# Editing a nanobody against a Chryseobacterium surface adhesin

The target is a surface-adhesin E family protein from Chryseobacterium: MKKPLLILILFPTSFFAQSEWKFVGADSEDARYYIKDTSKKSYSEDITFWVKIDDADKVVKTKKGRITKKGTSTKQFWKANCNEKTIEIISITKYSSTGKVLWSDSFPSLPKPVVPDSIGEAVFYEGCTYISN

The starting nanobody, numbered sequentially along its chain: EVQLQASGGGFVQPGGSLRLSCAASGSLSSGDVIGWFRQAPGKEREFVSAIMNRPFDISYYADSVKGRFTISRDNSKNTVYLQMNSLRAEDTATYYCAPMLGRYSDYDDDYWGQGTQVTVSS

Here is the predicted structure of the unmutated complex.
């Protein structure tokens, strides 16, 4: 009486060779955090990944009226130890709202413990969870 | 946009301590990197310390000041501090604070401001 409708779902079997920014969350200033290119070398306990942090736009009052200050973007290269729960930020690059490099530097730092209940902890676990898969 | 003013310099004996303040004229974003720099007579301006609080407080130090200087930030007061302990004659310089906005060679005198003098002498 009724024939079942066969729905063919065609999934292209193409390789996506591009890595994309994965959203992790936002902080209390509405800065949005993304992670990309998580990697682990066989001879190291550390993992590495990129973190992108996009600032929210702000409306500011000036003598000439209201203007929108477009948010900047920052990319950080992280080295994390998932067992010891430490991070080291290897490099920082800050971009204008139009993508121009404003500055970029590598400040040597010591590994620091991940701060509990912070957006930094959320990003850390996202990186460490990816590798465990 | 945000202007930073360094203060708190003075004369101190070797081994002494000083705390410098870097007060902002407006709100500092957590993503702003605020740096301390110094310039002695006849020398190039050099990096001393920097702080950023994104994702949390991250502090950086030049090798020459590690263990002696501590940078901190009080967002409620829009102020960055540099606690300088175990001061040496080589720390004598004009100290400047500035946001990390671009290459240092592009900054003019208005960007750096007057700074604050630290003199370590017996």
């Amino acid at each position: 009486m009724k024939k079942p409708l066969l729905i063919l779902i065609l999934f292209p079997t193409s390789f996506f060779a591009q890595s994309e920014w994965k959203f992790v969350g936002a902080d209390s200033e509405d800065a949005r955090y993304y992670i990309k290119d998580t990697s682990k070398k066989s001879y190291s306990e550390d993992i590495t990944f990129w973190v992108k942090i996009d600032d929210a736009d702000k409306v500011v009052k000036t003598k000439k009226g209201r203007i929108t200050k477009k948010g900047t973007s920052t990319k950080q290269f992280w080295k994390a130890n998932c067992n010891e729960k430490t991070i080291e930020i290897i490099s920082i690059t800050k971009y204008s709202s139009t993508g121009k490099v404003l500055w970029s530097d590598s400040f040597p730092s010591l590994p620091k413990p991940v701060v509990p209940d912070s957006i930094g902890e959320a990003v850390f676990y996202e990186g460490c969870t990816y590798i465990s898969n | 946009e945000v202007q930073l003013q360094a203060s708190g310099g003075g004369f101190v004996q070797p081994g002494g301590s000083l705390r410098l303040s870097c007060a902002a004229s407006g709100s500092l974003s957590s993503g702003d990197v605020i740096g301390w720099f110094r310039q002695a007579p006849g020398k190039e301006r050099e990096f001393v310390s920097a702080i950023m609080n994104r994702p949390f407080d991250i502090s950086y130090y030049a090798d020459s000041v590690k263990g002696r200087f501590t940078i901190s930030r009080d967002n409620s007061k829009n102020t960055v501090y540099l606690q300088m302990n175990s001061l040496r004659a080589e720390d004598t310089a004009t100290y400047y604070c500035a946001p990390m906005l671009g290459r240092y060679s592009d900054y003019d005198d208005d960007y750096w401001g007057q700074g604050t003098q630290v003199t370590v002498s017996s």

All structures and binding outcomes here are computed predictions, not measurements.

## R54→F + G102→I + Y104→R

What happens when CDR2 trades an arginine for a phenylalanine while CDR3 also changes?

Result: The combination is predicted to be neutral, so the starting design remains the parent. Binder R54 forms salt bridges with target D27, E29 and D55. F54 gives these up but reaches a hydrophobic patch including target V51, W78 and I119. Binder I102 settles against target L102 and W103, while position 104 makes no lasting contact either way. The pose shifts and binder S30 loses its hydrogen bonds to target E29, so gains and losses may cancel.

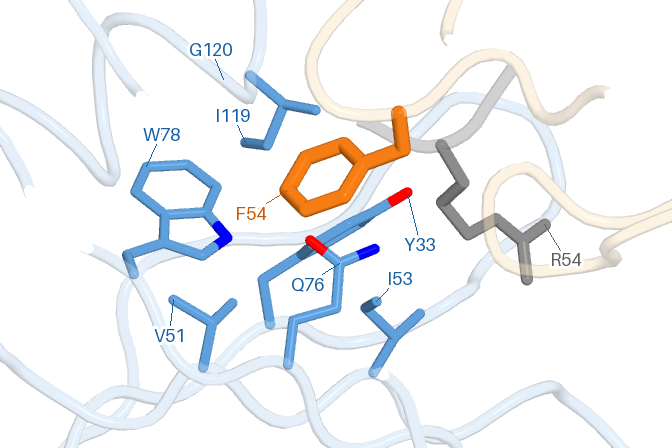
R54→F beside target Y33, I53, W78 and I119, with the old side chain gray, the new one orange and target residues blue. Throughout, dashed lines are the polar contacts of just the one model drawn; a bond that most other predictions lack is treated as absent in the text.

## R54→Q

How does a neutral, polar side chain fare at the same position?

Result: Computed binding goes up, and this mutant becomes the parent. Q54 keeps the packing against target I53 and the backbone hydrogen bond to Q76, and replaces the salt bridges with a hydrogen bond to D55. Perhaps this partly hydrophobic site accommodates an amide more easily than a charge, which is costly to strip of water.

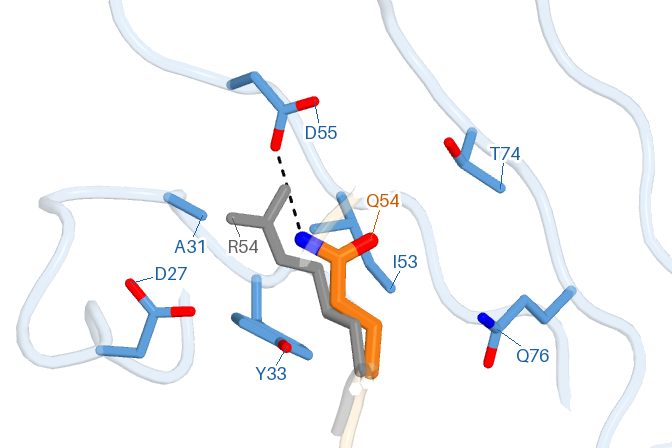
R54→Q with target I53, D55 and Q76.

## S30→V + L101→I + G102→S

What about valine in CDR1 alongside a pair of CDR3 edits?

Result: The predicted loss is large, and the mutant has no reliable docked position. In the parent, binder S30 hydrogen-bonds to target E29, while L101 and G102 only graze the target. Valine lacks serine's hydroxyl, which may matter, but the edits cannot be separated.

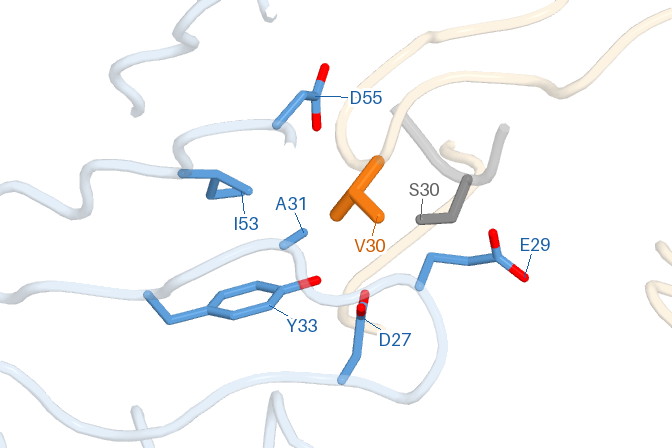
S30→V near target D27, E29 and A31.

## L28→I + I58→F + L101→M

Can hydrophobic residues be exchanged across all three CDRs?

Result: This mutant is a poorer predicted binder. In CDR2, I58 rests against target I89, whereas F58 meets I87 and K112. Binder positions 28 and 101 stay peripheral. The pose moves, adding a salt bridge from binder D32 to target K94 but breaking the backbone hydrogen bonds from binder S30 and G31 to target E29 and K94. The bulkier ring may be displacing the nanobody.

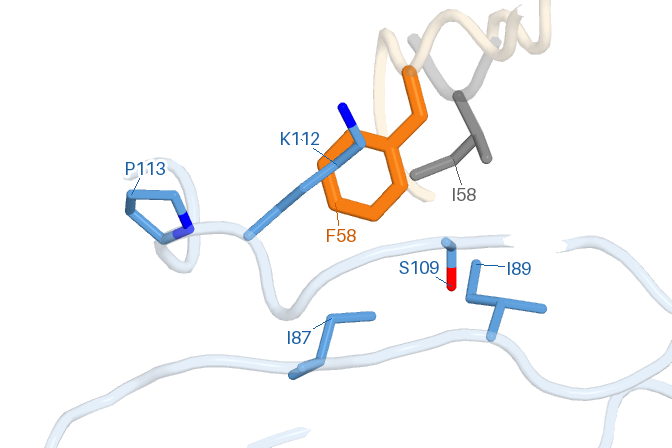
I58→F with target I87, I89 and K112.

## G31→S + Q54→R + P55→L

What if arginine returns with edits to a CDR1 glycine and a CDR2 proline?

Result: Computed binding falls sharply, with no dependable pose. The parent's G31 makes a backbone hydrogen bond to target K94, Q54 bonds to target D55, and P55 lies against target W78, I87 and G120. Glycine and proline both shape loops, so replacing them may compound the reversal of a helpful edit.

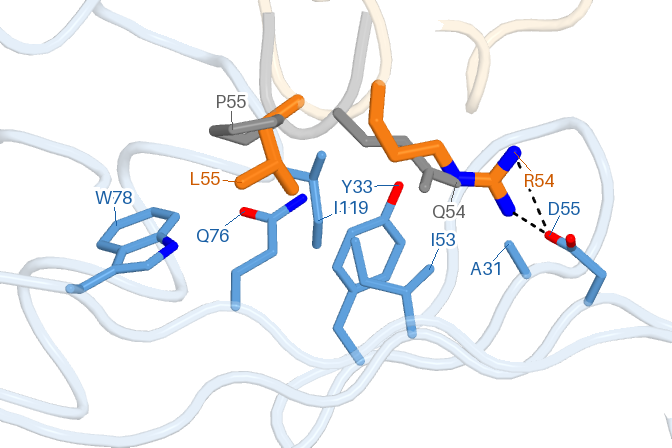
P55→L + Q54→R near target I53, D55, Q76 and W78.

## M52→Q + D57→E + M100→Y

How does an aromatic residue in CDR3 combine with polar edits in CDR2?

Result: The predicted gain is large, making this the new parent. Like M100, binder Y100 contacts target W103 through packing and a backbone hydrogen bond, but it also covers D105 and F107 and hydrogen-bonds to D105. Binder Q52 only brushes target I92, where methionine packs, and position 57 has no stable contact before or after. Tyrosine is the likeliest contributor, though it is not isolated here.

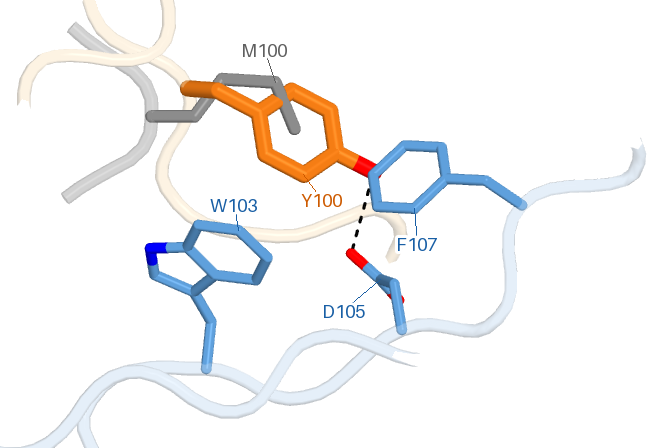
M100→Y with target W103, D105 and F107.

## Y100→F

Does the tyrosine's hydroxyl matter?

Result: Removing it is predicted to be strongly deleterious, and the complex becomes uncertain. Phenylalanine keeps the ring but cannot make a side-chain hydrogen bond to target D105, which suggests that this parent relies on that polar link.

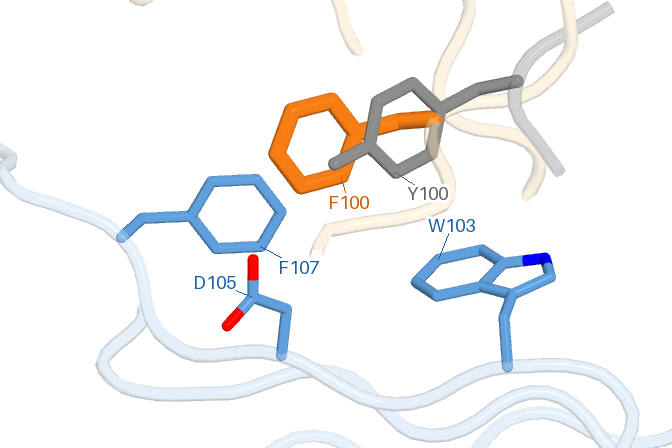
Y100→F beside target W103, D105 and F107.

## G31→E + V33→M + F56→I

What do an acid and a methionine in CDR1 do alongside a smaller residue in CDR2?

Result: The mutant is a much poorer predicted binder. Where binder G31 bonds to target K94, E31 sits near the acidic D27 and E29, probably repelling them. Binder I56 keeps target I87 but leaves V114, V115 and G120 for I89 and K112. Binder M33 meets target W103 just as valine does. The pose shifts, and binder Q54 loses target I53 and D55.

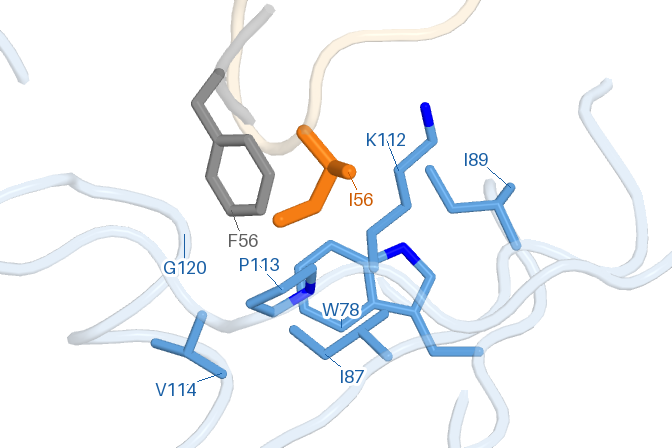
F56→I with target I87, I89, K112, V114 and G120.

## D32→W + P55→W + Y100→I

Is there room for tryptophans in CDR1 and CDR2, with isoleucine in CDR3?

Result: The set is computed to be highly unfavorable, with no trustworthy pose. Binder D32 has no regular partner to lose. However, tryptophan may crowd P55's spot against target W78 and G120, and isoleucine cannot reproduce Y100's side-chain bond to target D105.

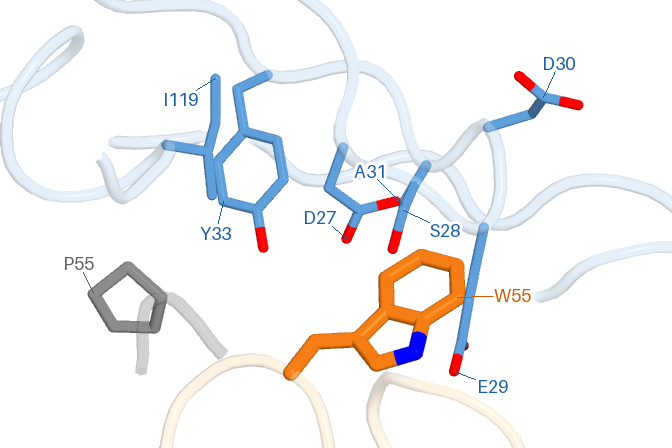
P55→W laid onto the parent's pose, near target D27, A31, Y33 and I119.

## S30→Y + F56→L + Y100→H

Can tyrosine, leucine and histidine take over established contacts?

Result: Computed binding drops steeply, and the nanobody's placement is unresolved. The edits disturb binder S30 at target E29, F56 at the hydrophobic patch around target I87 and V115, and Y100 at target D105. Any of these could be responsible.

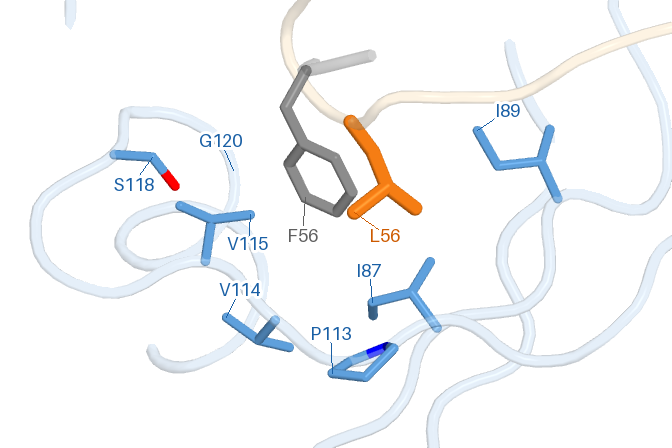
F56→L near target I87, V114, V115 and G120.

## Q52→M + Y100→F + L101→R

How does F100 behave with methionine restored at 52 and an arginine next door?

Result: This time there is a predicted gain, and the mutant becomes the parent. Binder M52 again packs against target I92. F100 holds target W103 but lets go of D105 and F107, while R101 lies against W103, which leucine only skims. The binder's unedited R103 now salt-bridges to target D105 and packs against F107. It seems to take over tyrosine's role, which could explain why F100 is tolerated here but not alone.

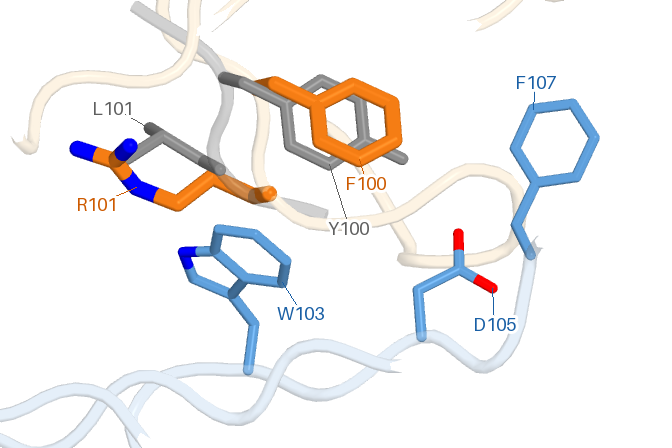
Y100→F + L101→R with target W103, D105 and F107.

## G102→E

What does an acid between the CDR3 arginines do?

Result: It brings a large predicted loss. Glycine only lightly contacts target W103 and D105. E102 adds a backbone hydrogen bond to D105, but binder R103 loses its own backbone bond and packing there, and binder S30 loses its backbone bond to target E29. The loop may need glycine's flexibility, and a negative charge near D105 may also hurt.

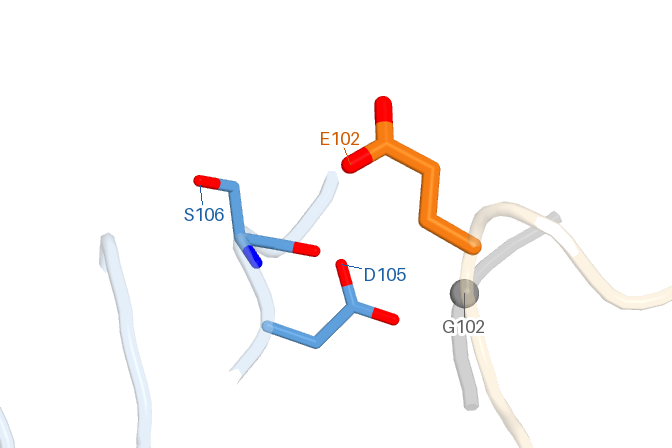
G102→E near target D105 and S106, with the old binder laid onto the new pose.

## R101→Y

Can an aromatic ring replace this CDR3 arginine?

Result: The edit is predicted to be strongly deleterious. Both side chains pack against target W103, so the contacts do not explain the difference. A cation–π attraction between arginine and tryptophan is one possibility.

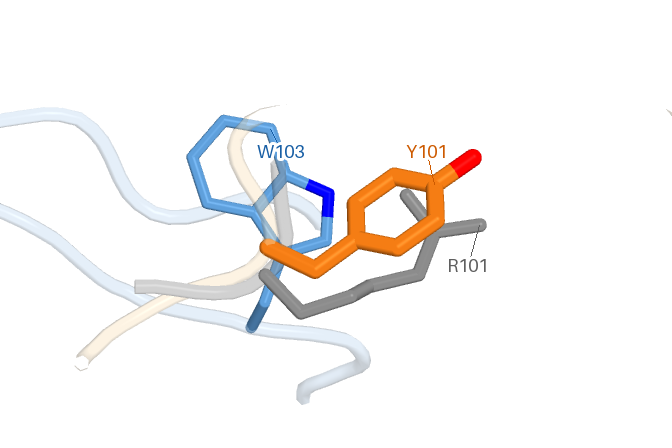
R101→Y beside target W103.

## E57→D

What does shortening this CDR2 acid change?

Result: Computed binding is essentially unchanged, and the parent stays. Binder E57 grazes target K112, whereas D57 makes a backbone hydrogen bond to it. Other contacts appear, including a backbone pairing between binder S59 and target L110, but bring no clear predicted benefit.

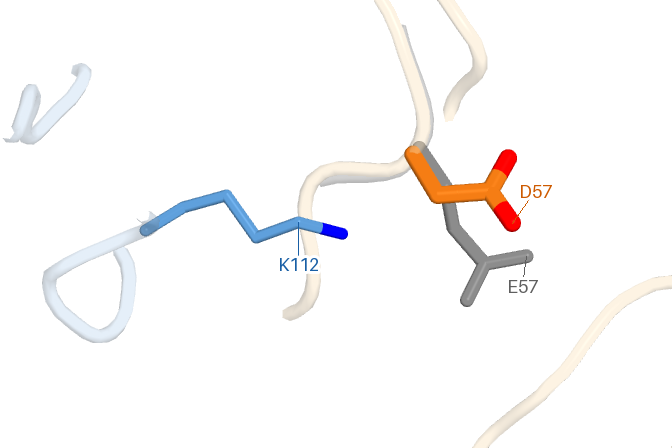
E57→D beside target K112.

## G31→S + Q54→R + R101→D

What follows from serine in CDR1, arginine in CDR2 and an acid in CDR3?

Result: Computed binding goes down. Binder R54 recovers its salt bridges to target D27, E29 and D55, but S31 lacks glycine's backbone bond to target K94. Binder D101 still meets target W103, while R103 loses its backbone bond and packing at target D105. Even with another new salt bridge, from binder D32 to target K94, the added charge pairs evidently do not compensate.

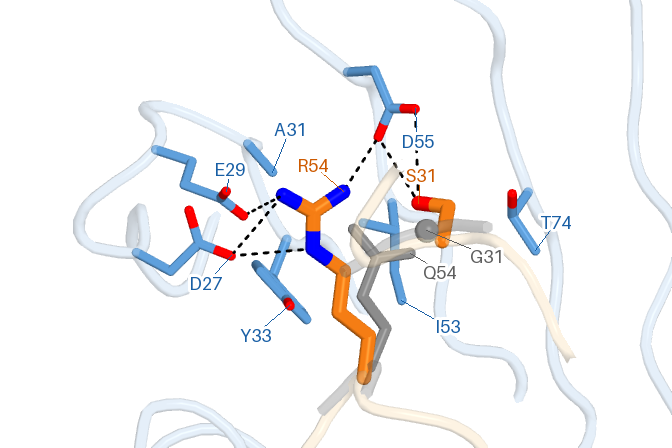
Q54→R + G31→S with target D27, E29, D55 and T74.

## What this target wants

The best design is the Q52→M + Y100→F + L101→R mutant, a far better predicted binder than the start, with a confidently modelled interface. Its net edits are R54→Q + D57→E + M100→F + L101→R.

Its sequence is: EVQLQASGGGFVQPGGSLRLSCAASGSLSSGDVIGWFRQAPGKEREFVSAIMNQPFEISYYADSVKGRFTISRDNSKNTVYLQMNSLRAEDTATYYCAPFRGRYSDYDDDYWGQGTQVTVSS

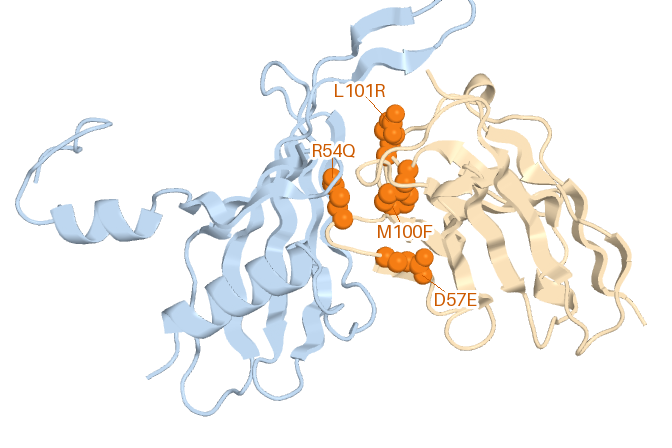
The final complex, with the target pale blue, the binder pale orange and side chains that differ from the start as orange spheres.

In CDR2, the predictions favor neutral, polar Q54 beside target I53, D55 and Q76, flanked by hydrophobic residues: M52 on target I92, P55 on W78, F56 on I87, V114 and V115, and I58 on I89. Binder position 57 accepts either acid.

In CDR3, they favor an aromatic residue at 100 and arginine at 101 against target W103, glycine at 102, and a polar partner for target D105, supplied by binder Y100 or R103. Binder V33 also rests on target W103, and framework F47 and Y60 cover target F107. In CDR1, small S30 and G31 bond to target E29 and K94.

The predictions argue against leaving target D105 without a partner, and against tyrosine at binder position 101 or glutamate at 102. Replacing binder S30, G31, P55, F56 or I58 also accompanies predicted losses, though only in combined edits, so those warnings are less certain.